The binder covered a largely helical surface of a putative bacterial transposase protein with a helix-turn-helix domain. Aromatic and methionine side chains lined this surface, with lysines and arginines along its margins.

Target sequence: MIRAKKVRLRPTEEQEKQLWQSAGTARWIFNWTLKMQEMNHRFSGKFIANNNLRKHITKMKKRPKYAWLNHVSNNIAKQAVKDACDVYKKWFDGQKSFKG

Starting binder sequence: DDKDDVVDTAQFLIKLMSKGIKDAIKDGNYKRAEKLLKVKKKFIASFKRKLENGEDFDPFDLFDELDSLLD

A model of the two together, with the target as the first chain:
Amino acid sequence: MIRAKKVRLRPTEEQEKQLWQSAGTARWIFNWTLKMQEMNHRFSGKFIANNNLRKHITKMKKRPKYAWLNHVSNNIAKQAVKDACDVYKKWFDGQKSFKG
Amino acid sequence: DDKDDVVDTAQFLIKLMSKGIKDAIKDGNYKRAEKLLKVKKKFIASFKRKLENGEDFDPFDLFDELDSLLD
């Protein structure tokens, strides 16, 4: 038992570390996007188009100094941005609507 | 290095504030435009000071500061 897990841990430790880095990066993009939406709402009451935020993240990923953003694929980054935009839109709609 | 993320985030926030100021002026809401201009000036000054002093901060510190300035 322990020896089989020990052998498995060497290859899976690298994979597991990569997965945790990717999840942390996706969470960072999600939170950053959510905060950007919140700030723009406070500035103008407007919603930032999903595509505009994705372009900004893509630009950041191209810079060598943002190598940690490349822990996620472009598709995962795009999904994180979309998810944050969707959460903010639901929150915004819920604040204006009477919810039964 | 989180500093590069902070610079890109600050630049984006400054652009959005400037657009909010232009929108307020277009709508005739000059008190709102003046408030946002004061927030923008204070934010830029604080951001430049932190960079010049080599302070350790991240993009979420910028969001927190702006929340405080807007309140």

In the starting design, the binder's first helix lay against target residues including Trp32, Met36, Phe43 and His56, while its third helix ran from the target's Trp28 to Arg42. All structures and binding effects described here were computed, and none was measured. Each mutant was built on, and compared with, the best design up to that point, called the working design.

With tyrosine in place of Phe12 and proline in place of Asp67, the modelled interaction stayed about the same, and neither substitution was kept. In the binder's first helix, Tyr12 still touched the target's Trp32, Met36 and His56 but no longer Leu53. In the third, Pro67 gave up salt bridges to the target's Lys35 and Arg42. The binder's Phe60 and Phe63 shifted toward the target's Met39 and Phe43, respectively, and this repacking may have offset the losses.

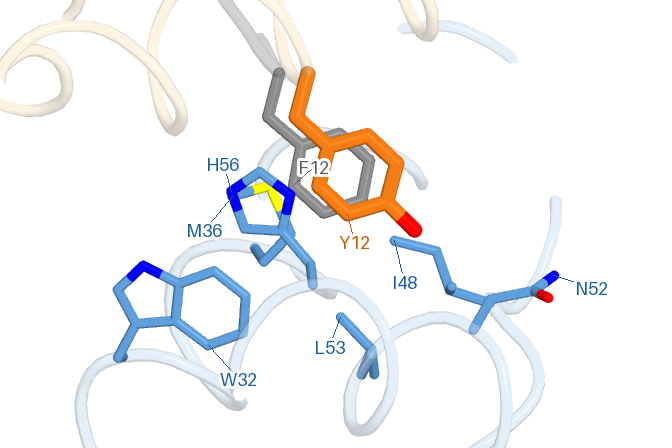
Tyrosine in place of Phe12 near target Trp32, Met36, Leu53 and His56, with the old side chain gray, the new one orange and target residues blue. Dashes in these pictures mark polar contacts in a single prediction; the description keeps to bonds found in a majority of the models.

Tyrosine in place of Phe60, in the binder's third helix, weakened the modelled interaction. The phenylalanine had rested against the target's Trp28, Asn31, Trp32 and Lys35. Tyrosine formed hydrogen bonds to the backbone of both tryptophans but lost Lys35, and the binder's Thr9 lost its hydrogen bond to target Trp32. The added hydroxyl may have been awkward to accommodate.

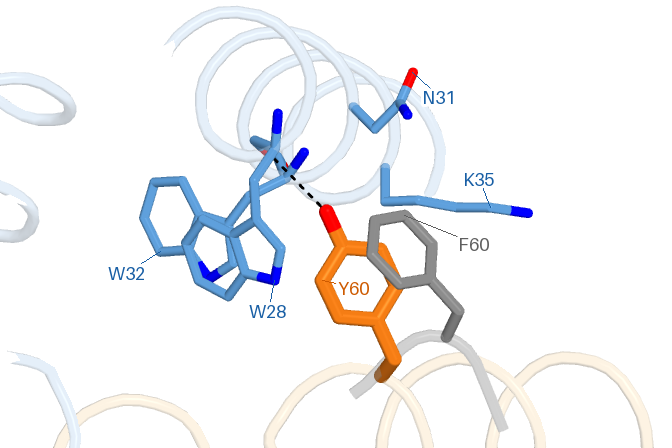
Tyrosine in place of Phe60 beside target Trp28, Asn31, Trp32 and Lys35.

Proline in place of Lys3, together with methionine in place of Phe57, gave a stronger modelled interaction, and this mutant became the working design. Position 3, in the first helix, made no lasting target contact with either residue. Loop residue 57, previously unengaged, now hydrogen-bonded through its backbone to the target's Lys65. The binder's Asp56 also formed a salt bridge with that lysine, while its Pro59 and Leu36 reached the target's Trp28 and Phe43, respectively. The loop may have been better seated, although neither substitution was tested alone.

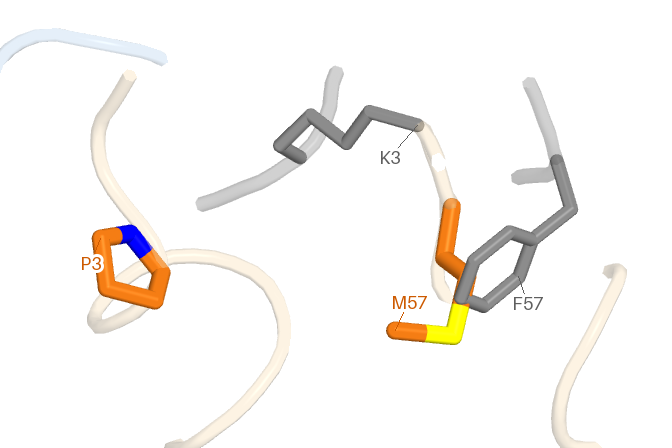
Methionine in place of Phe57 and proline in place of Lys3, with no target residue near enough to be drawn.

A mutant with isoleucine in place of Thr9 and valine in place of Leu70 had a far weaker modelled interaction. The binder's Thr9 had hydrogen-bonded to target Trp32, which an isoleucine side chain cannot do, and its Leu70, late in the third helix, had lain against target Arg42 and Phe43. The mutant could not be placed reliably on the target, and either change might have been responsible.

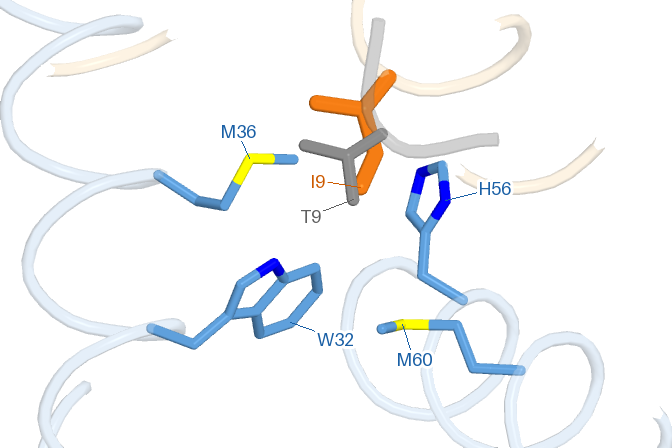
Isoleucine in place of Thr9 near target Trp32, Met36, His56 and Met60.

Glutamine in place of Asp5, combined with threonine in place of Phe60, also weakened the modelled interaction greatly. Early in the binder's first helix, Gln5 stayed against target Tyr66 but lost the aspartate's packing and hydrogen bond with target Lys65. Thr60 held none of the phenylalanine's contacts. Removal of the ring was a plausible cause, though the two effects were not separated.

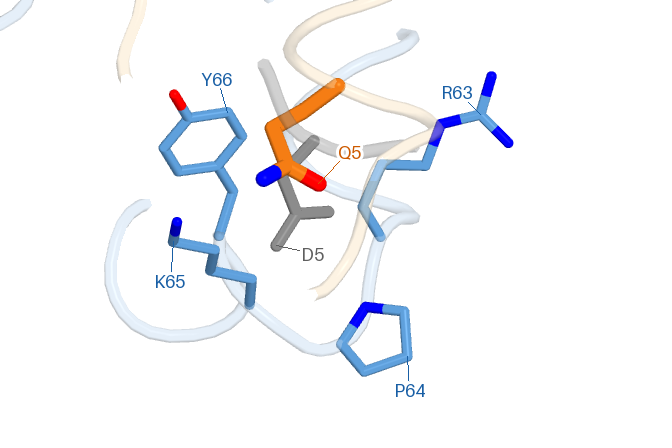
Glutamine in place of Asp5 beside target Arg63, Pro64, Lys65 and Tyr66.

Tyrosine in place of Phe60, now on the design carrying Pro3 and Met57, again made the modelled interaction weaker. The same hydrogen bonds to the target backbone appeared, but this time the ring kept Lys35 and lost its packing on Trp32. In both backgrounds, then, new polar bonds came with less complete packing, suggesting that the site fitted an unsubstituted ring more closely.

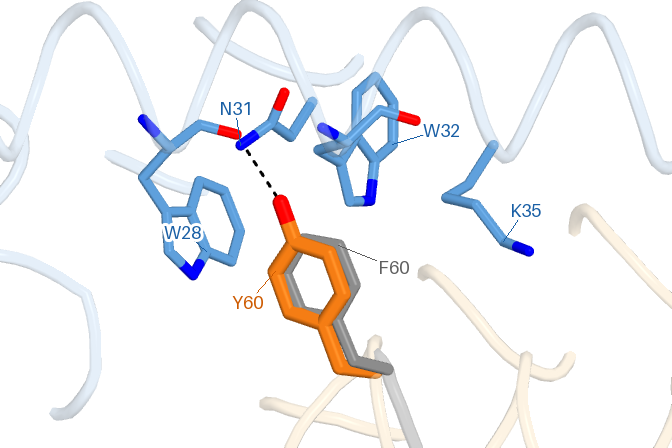
Tyrosine in place of Phe60 among target Trp28, Asn31, Trp32 and Lys35.

Lysine in place of Leu70 reduced the strength of the modelled interaction. Whereas leucine had packed against the target's Arg42 and Phe43, lysine only grazed the arginine, whose positive charge it shared. The binder's Leu66 and Leu69 gained backbone hydrogen bonds to that arginine, but its Leu13 lost target Phe43, and its Asp56 and Met57 let go of target Lys65. A charged group appeared to be a poor replacement for hydrophobic bulk.

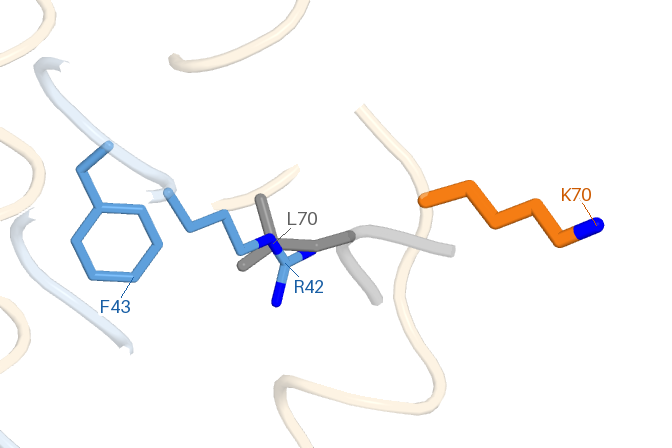
Lysine in place of Leu70 next to target Arg42 and Phe43.

With alanine in place of Leu70, the modelled interaction became much weaker, and no dependable binding geometry emerged. A methyl group presumably could not fill the space that leucine had occupied against the target's Arg42 and Phe43. Shortening this side chain was thus damaging by itself, so the earlier isoleucine and valine mutant could not be taken as evidence against isoleucine at position 9.

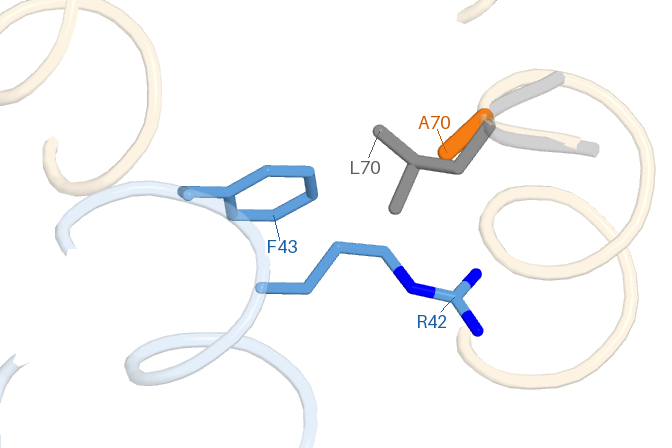
Alanine in place of Leu70 next to target Arg42 and Phe43.

Asparagine in place of Phe12 led to a weaker modelled interaction. The binder's Asn12 hydrogen-bonded to target His56 and still touched Met36, but did not reach Trp32 or Leu53. The binder's Leu36 also came away from target Phe43. The new bond probably did not repay the loss of a large nonpolar surface.

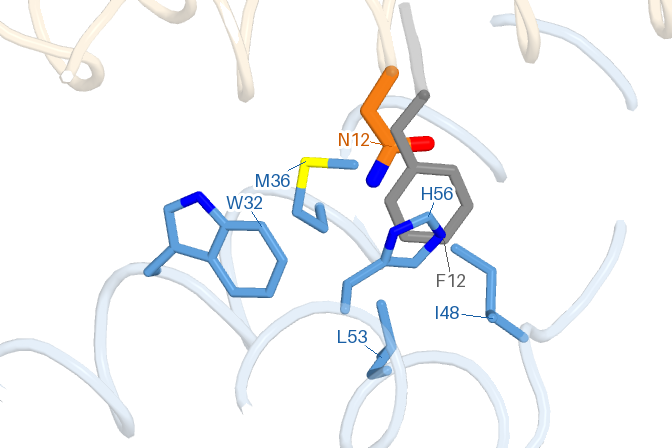
Asparagine in place of Phe12 near target Trp32, Met36, Leu53 and His56.

Tyrosine in place of Asp67 weakened the modelled interaction sharply. The binder's aspartate had formed a salt bridge with target Arg42, whereas tyrosine hydrogen-bonded to the target's Glu38 and leaned on Met39. Loss of the charge pair may have contributed, but was not a full explanation, because the earlier Pro67 mutant had also lacked it at no apparent cost.

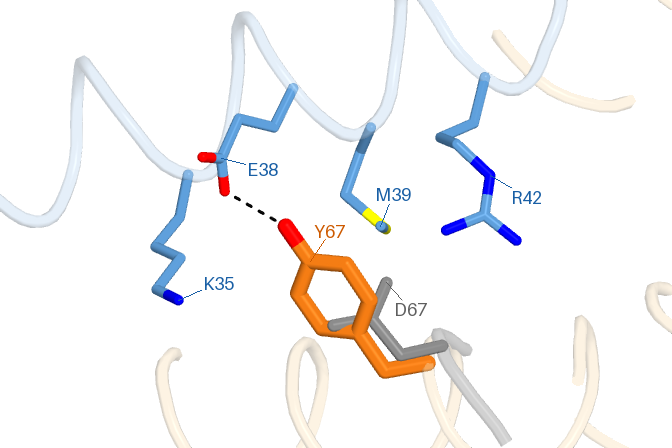
Tyrosine in place of Asp67 near target Lys35, Glu38, Met39 and Arg42.

Asparagine in place of Thr9 strengthened the modelled interaction and was carried into the working design. The binder's Asn9 preserved the hydrogen bond to target Trp32, added one to His56 and packed against Met60. An amide reaches farther than a threonine hydroxyl and can both donate and accept hydrogen bonds, which likely suited the ring nitrogens of these tryptophan and histidine neighbours.

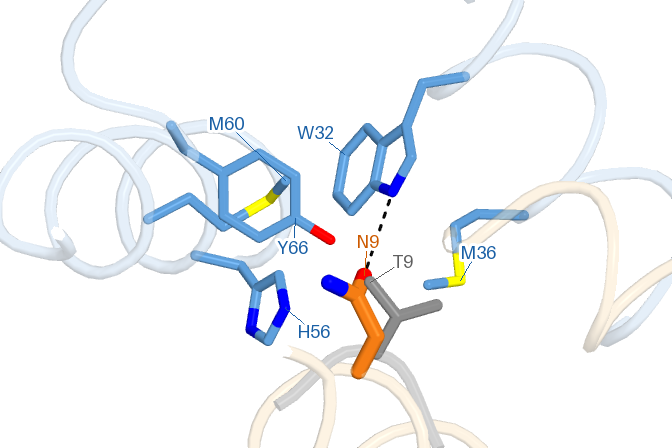
Asparagine in place of Thr9 among target Trp32, Met36, His56, Met60 and Tyr66.

Leucine in place of Phe60 left the modelled interaction far weaker. Like threonine before it, leucine made no persistent contact with the target, giving up Trp28, Asn31, Trp32 and Lys35. Hydrophobicity alone seemed insufficient here. The reach and flat face of a ring probably mattered, consistent with the milder penalty for tyrosine.

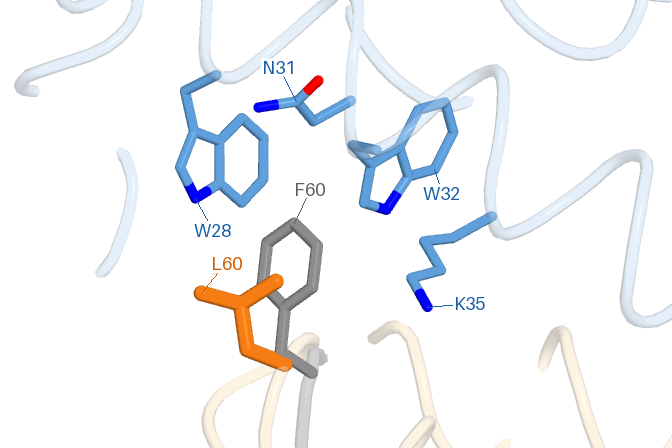
Leucine in place of Phe60 beside target Trp28, Asn31, Trp32 and Lys35.

With glutamate in place of Val6, the modelled interaction grew stronger, and the working design took on this substitution too. The valine, in the binder's first helix, had not engaged the target. Glutamate formed a salt bridge with the target's Lys65 and both hydrogen-bonded to and packed against Tyr66. Its length and negative charge apparently let an idle position reach this basic loop.

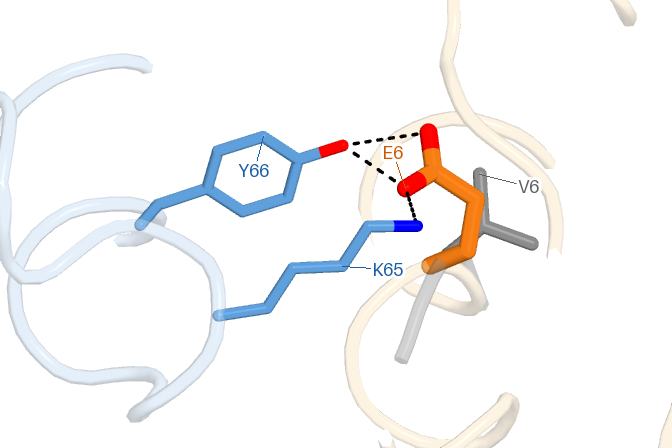
Glutamate in place of Val6 beside target Lys65 and Tyr66.

Glycine in place of Asp67 produced a much weaker modelled interaction. Salt bridges to the target's Lys35 and Arg42 gave way to a faint contact with the arginine. The first helix was affected as well: the binder's Asp2 replaced Asp8 as the partner of target Arg63, and its Phe12 lost target Met36. Glycine may also have loosened the third helix, although the contacts did not explain why the mutant with proline, another poor helix former, had fared better.

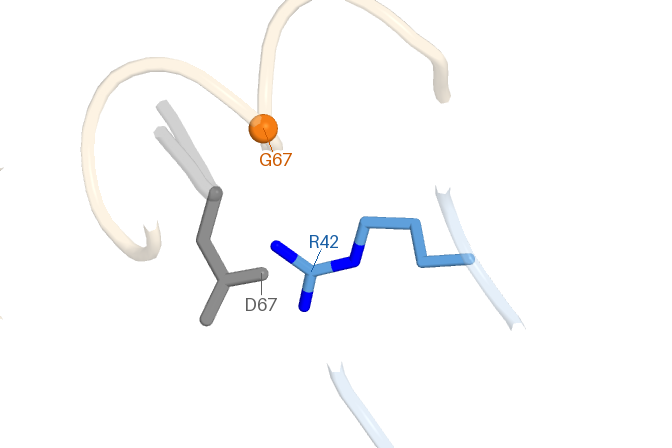
Glycine in place of Asp67 near target Arg42, with the previous binder superimposed on the new pose.

Leucine in place of Phe12, alongside leucine in place of Ile25, left the modelled interaction essentially unchanged, and the pair was not adopted. The binder's Leu12 retained target Met36 and His56 but not Leu53, while its Leu16 gained contact with the same methionine. Residue 25, also in the first helix, stayed clear of the target. Given the tyrosine and asparagine results, position 12 seemed to need nonpolar bulk more than a particular ring.

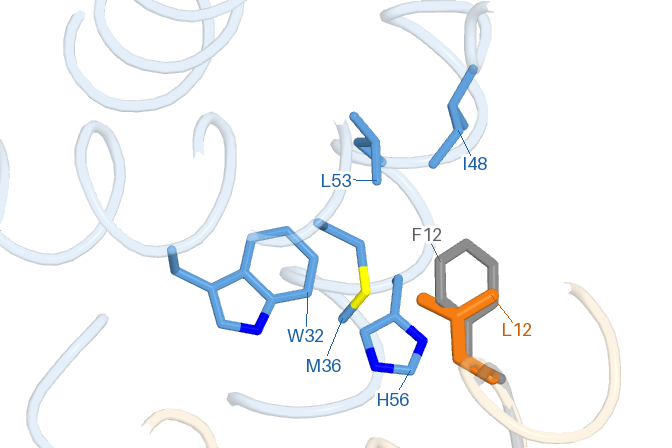
Leucine in place of Phe12 near target Trp32, Met36, Leu53 and His56.

Valine in place of Asn9, with phenylalanine in place of Leu13, caused a large drop in the strength of the modelled interaction. The binder's Val9 lost the hydrogen bond to target His56 and the packing on Met60, and only brushed Met36. Its Phe13 met the same target residues as leucine had: Met36, Met39 and Phe43. The binder's Asp5 also lost hold of target Lys65. These contacts pointed toward position 9, but crowding by the larger ring could not be excluded.

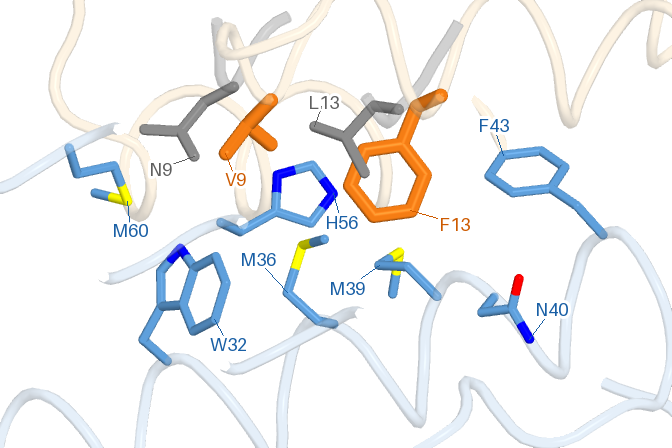
Valine in place of Asn9 and phenylalanine in place of Leu13 near target Trp32, Met36, Met39, Phe43, His56 and Met60.

Tyrosine in place of Arg32, in the binder's second helix, made the modelled interaction far weaker, with no trustworthy placement on the target. The arginine had hydrogen-bonded to the backbone of target Arg42. A long, flexible hydrogen-bond donor may have been needed there, although an effect on the binder's own fold was also possible.

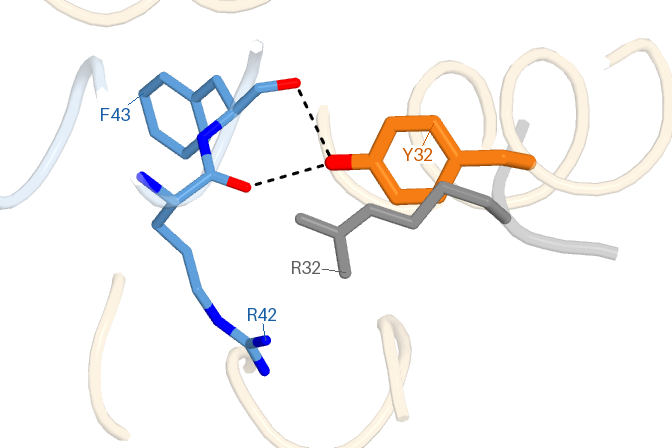
Tyrosine in place of Arg32 near target Arg42 and Phe43.

The best design overall carried Pro3, Glu6, Asn9 and Met57. Its modelled interaction was far stronger than that of the starting design, and its interface was predicted with confidence.

Final binder sequence: DDPDDEVDNAQFLIKLMSKGIKDAIKDGNYKRAEKLLKVKKKFIASFKRKLENGEDMDPFDLFDELDSLLD

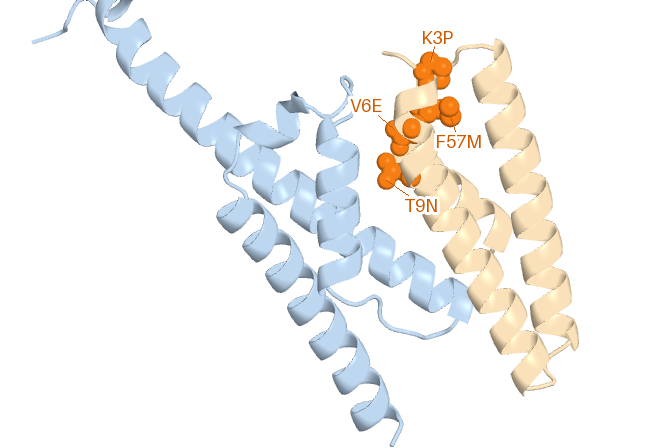
The final complex, with the target pale blue, the binder pale orange and side chains that differ from the start shown as orange spheres.

Overall, the predictions favored a hydrophobic core with polar and acidic residues around it. The core called for phenylalanine at binder position 60, against target Trp28 and Trp32; leucine at 70, against target Arg42 and Phe43; and a bulky, mostly nonpolar residue at 12, by target Met36 and His56. The binder's Leu13, Leu16 and Phe63 filled out this packing, though none was varied alone. Around the core, the preferred residues were asparagine at 9 for target His56, glutamate at 6 for target Lys65 and Tyr66, aspartate at 67 for target Lys35 and Arg42, and arginine at 32 for the target backbone. Pro3 and Met57 were favored as a pair. The predictions argued against a smaller or hydroxylated side chain at 60, alanine or lysine at 70, asparagine at 12, glycine or tyrosine at 67, and tyrosine at 32. New hydrogen bonds tended to help the modelled interaction when they added to existing packing, but not when they displaced it.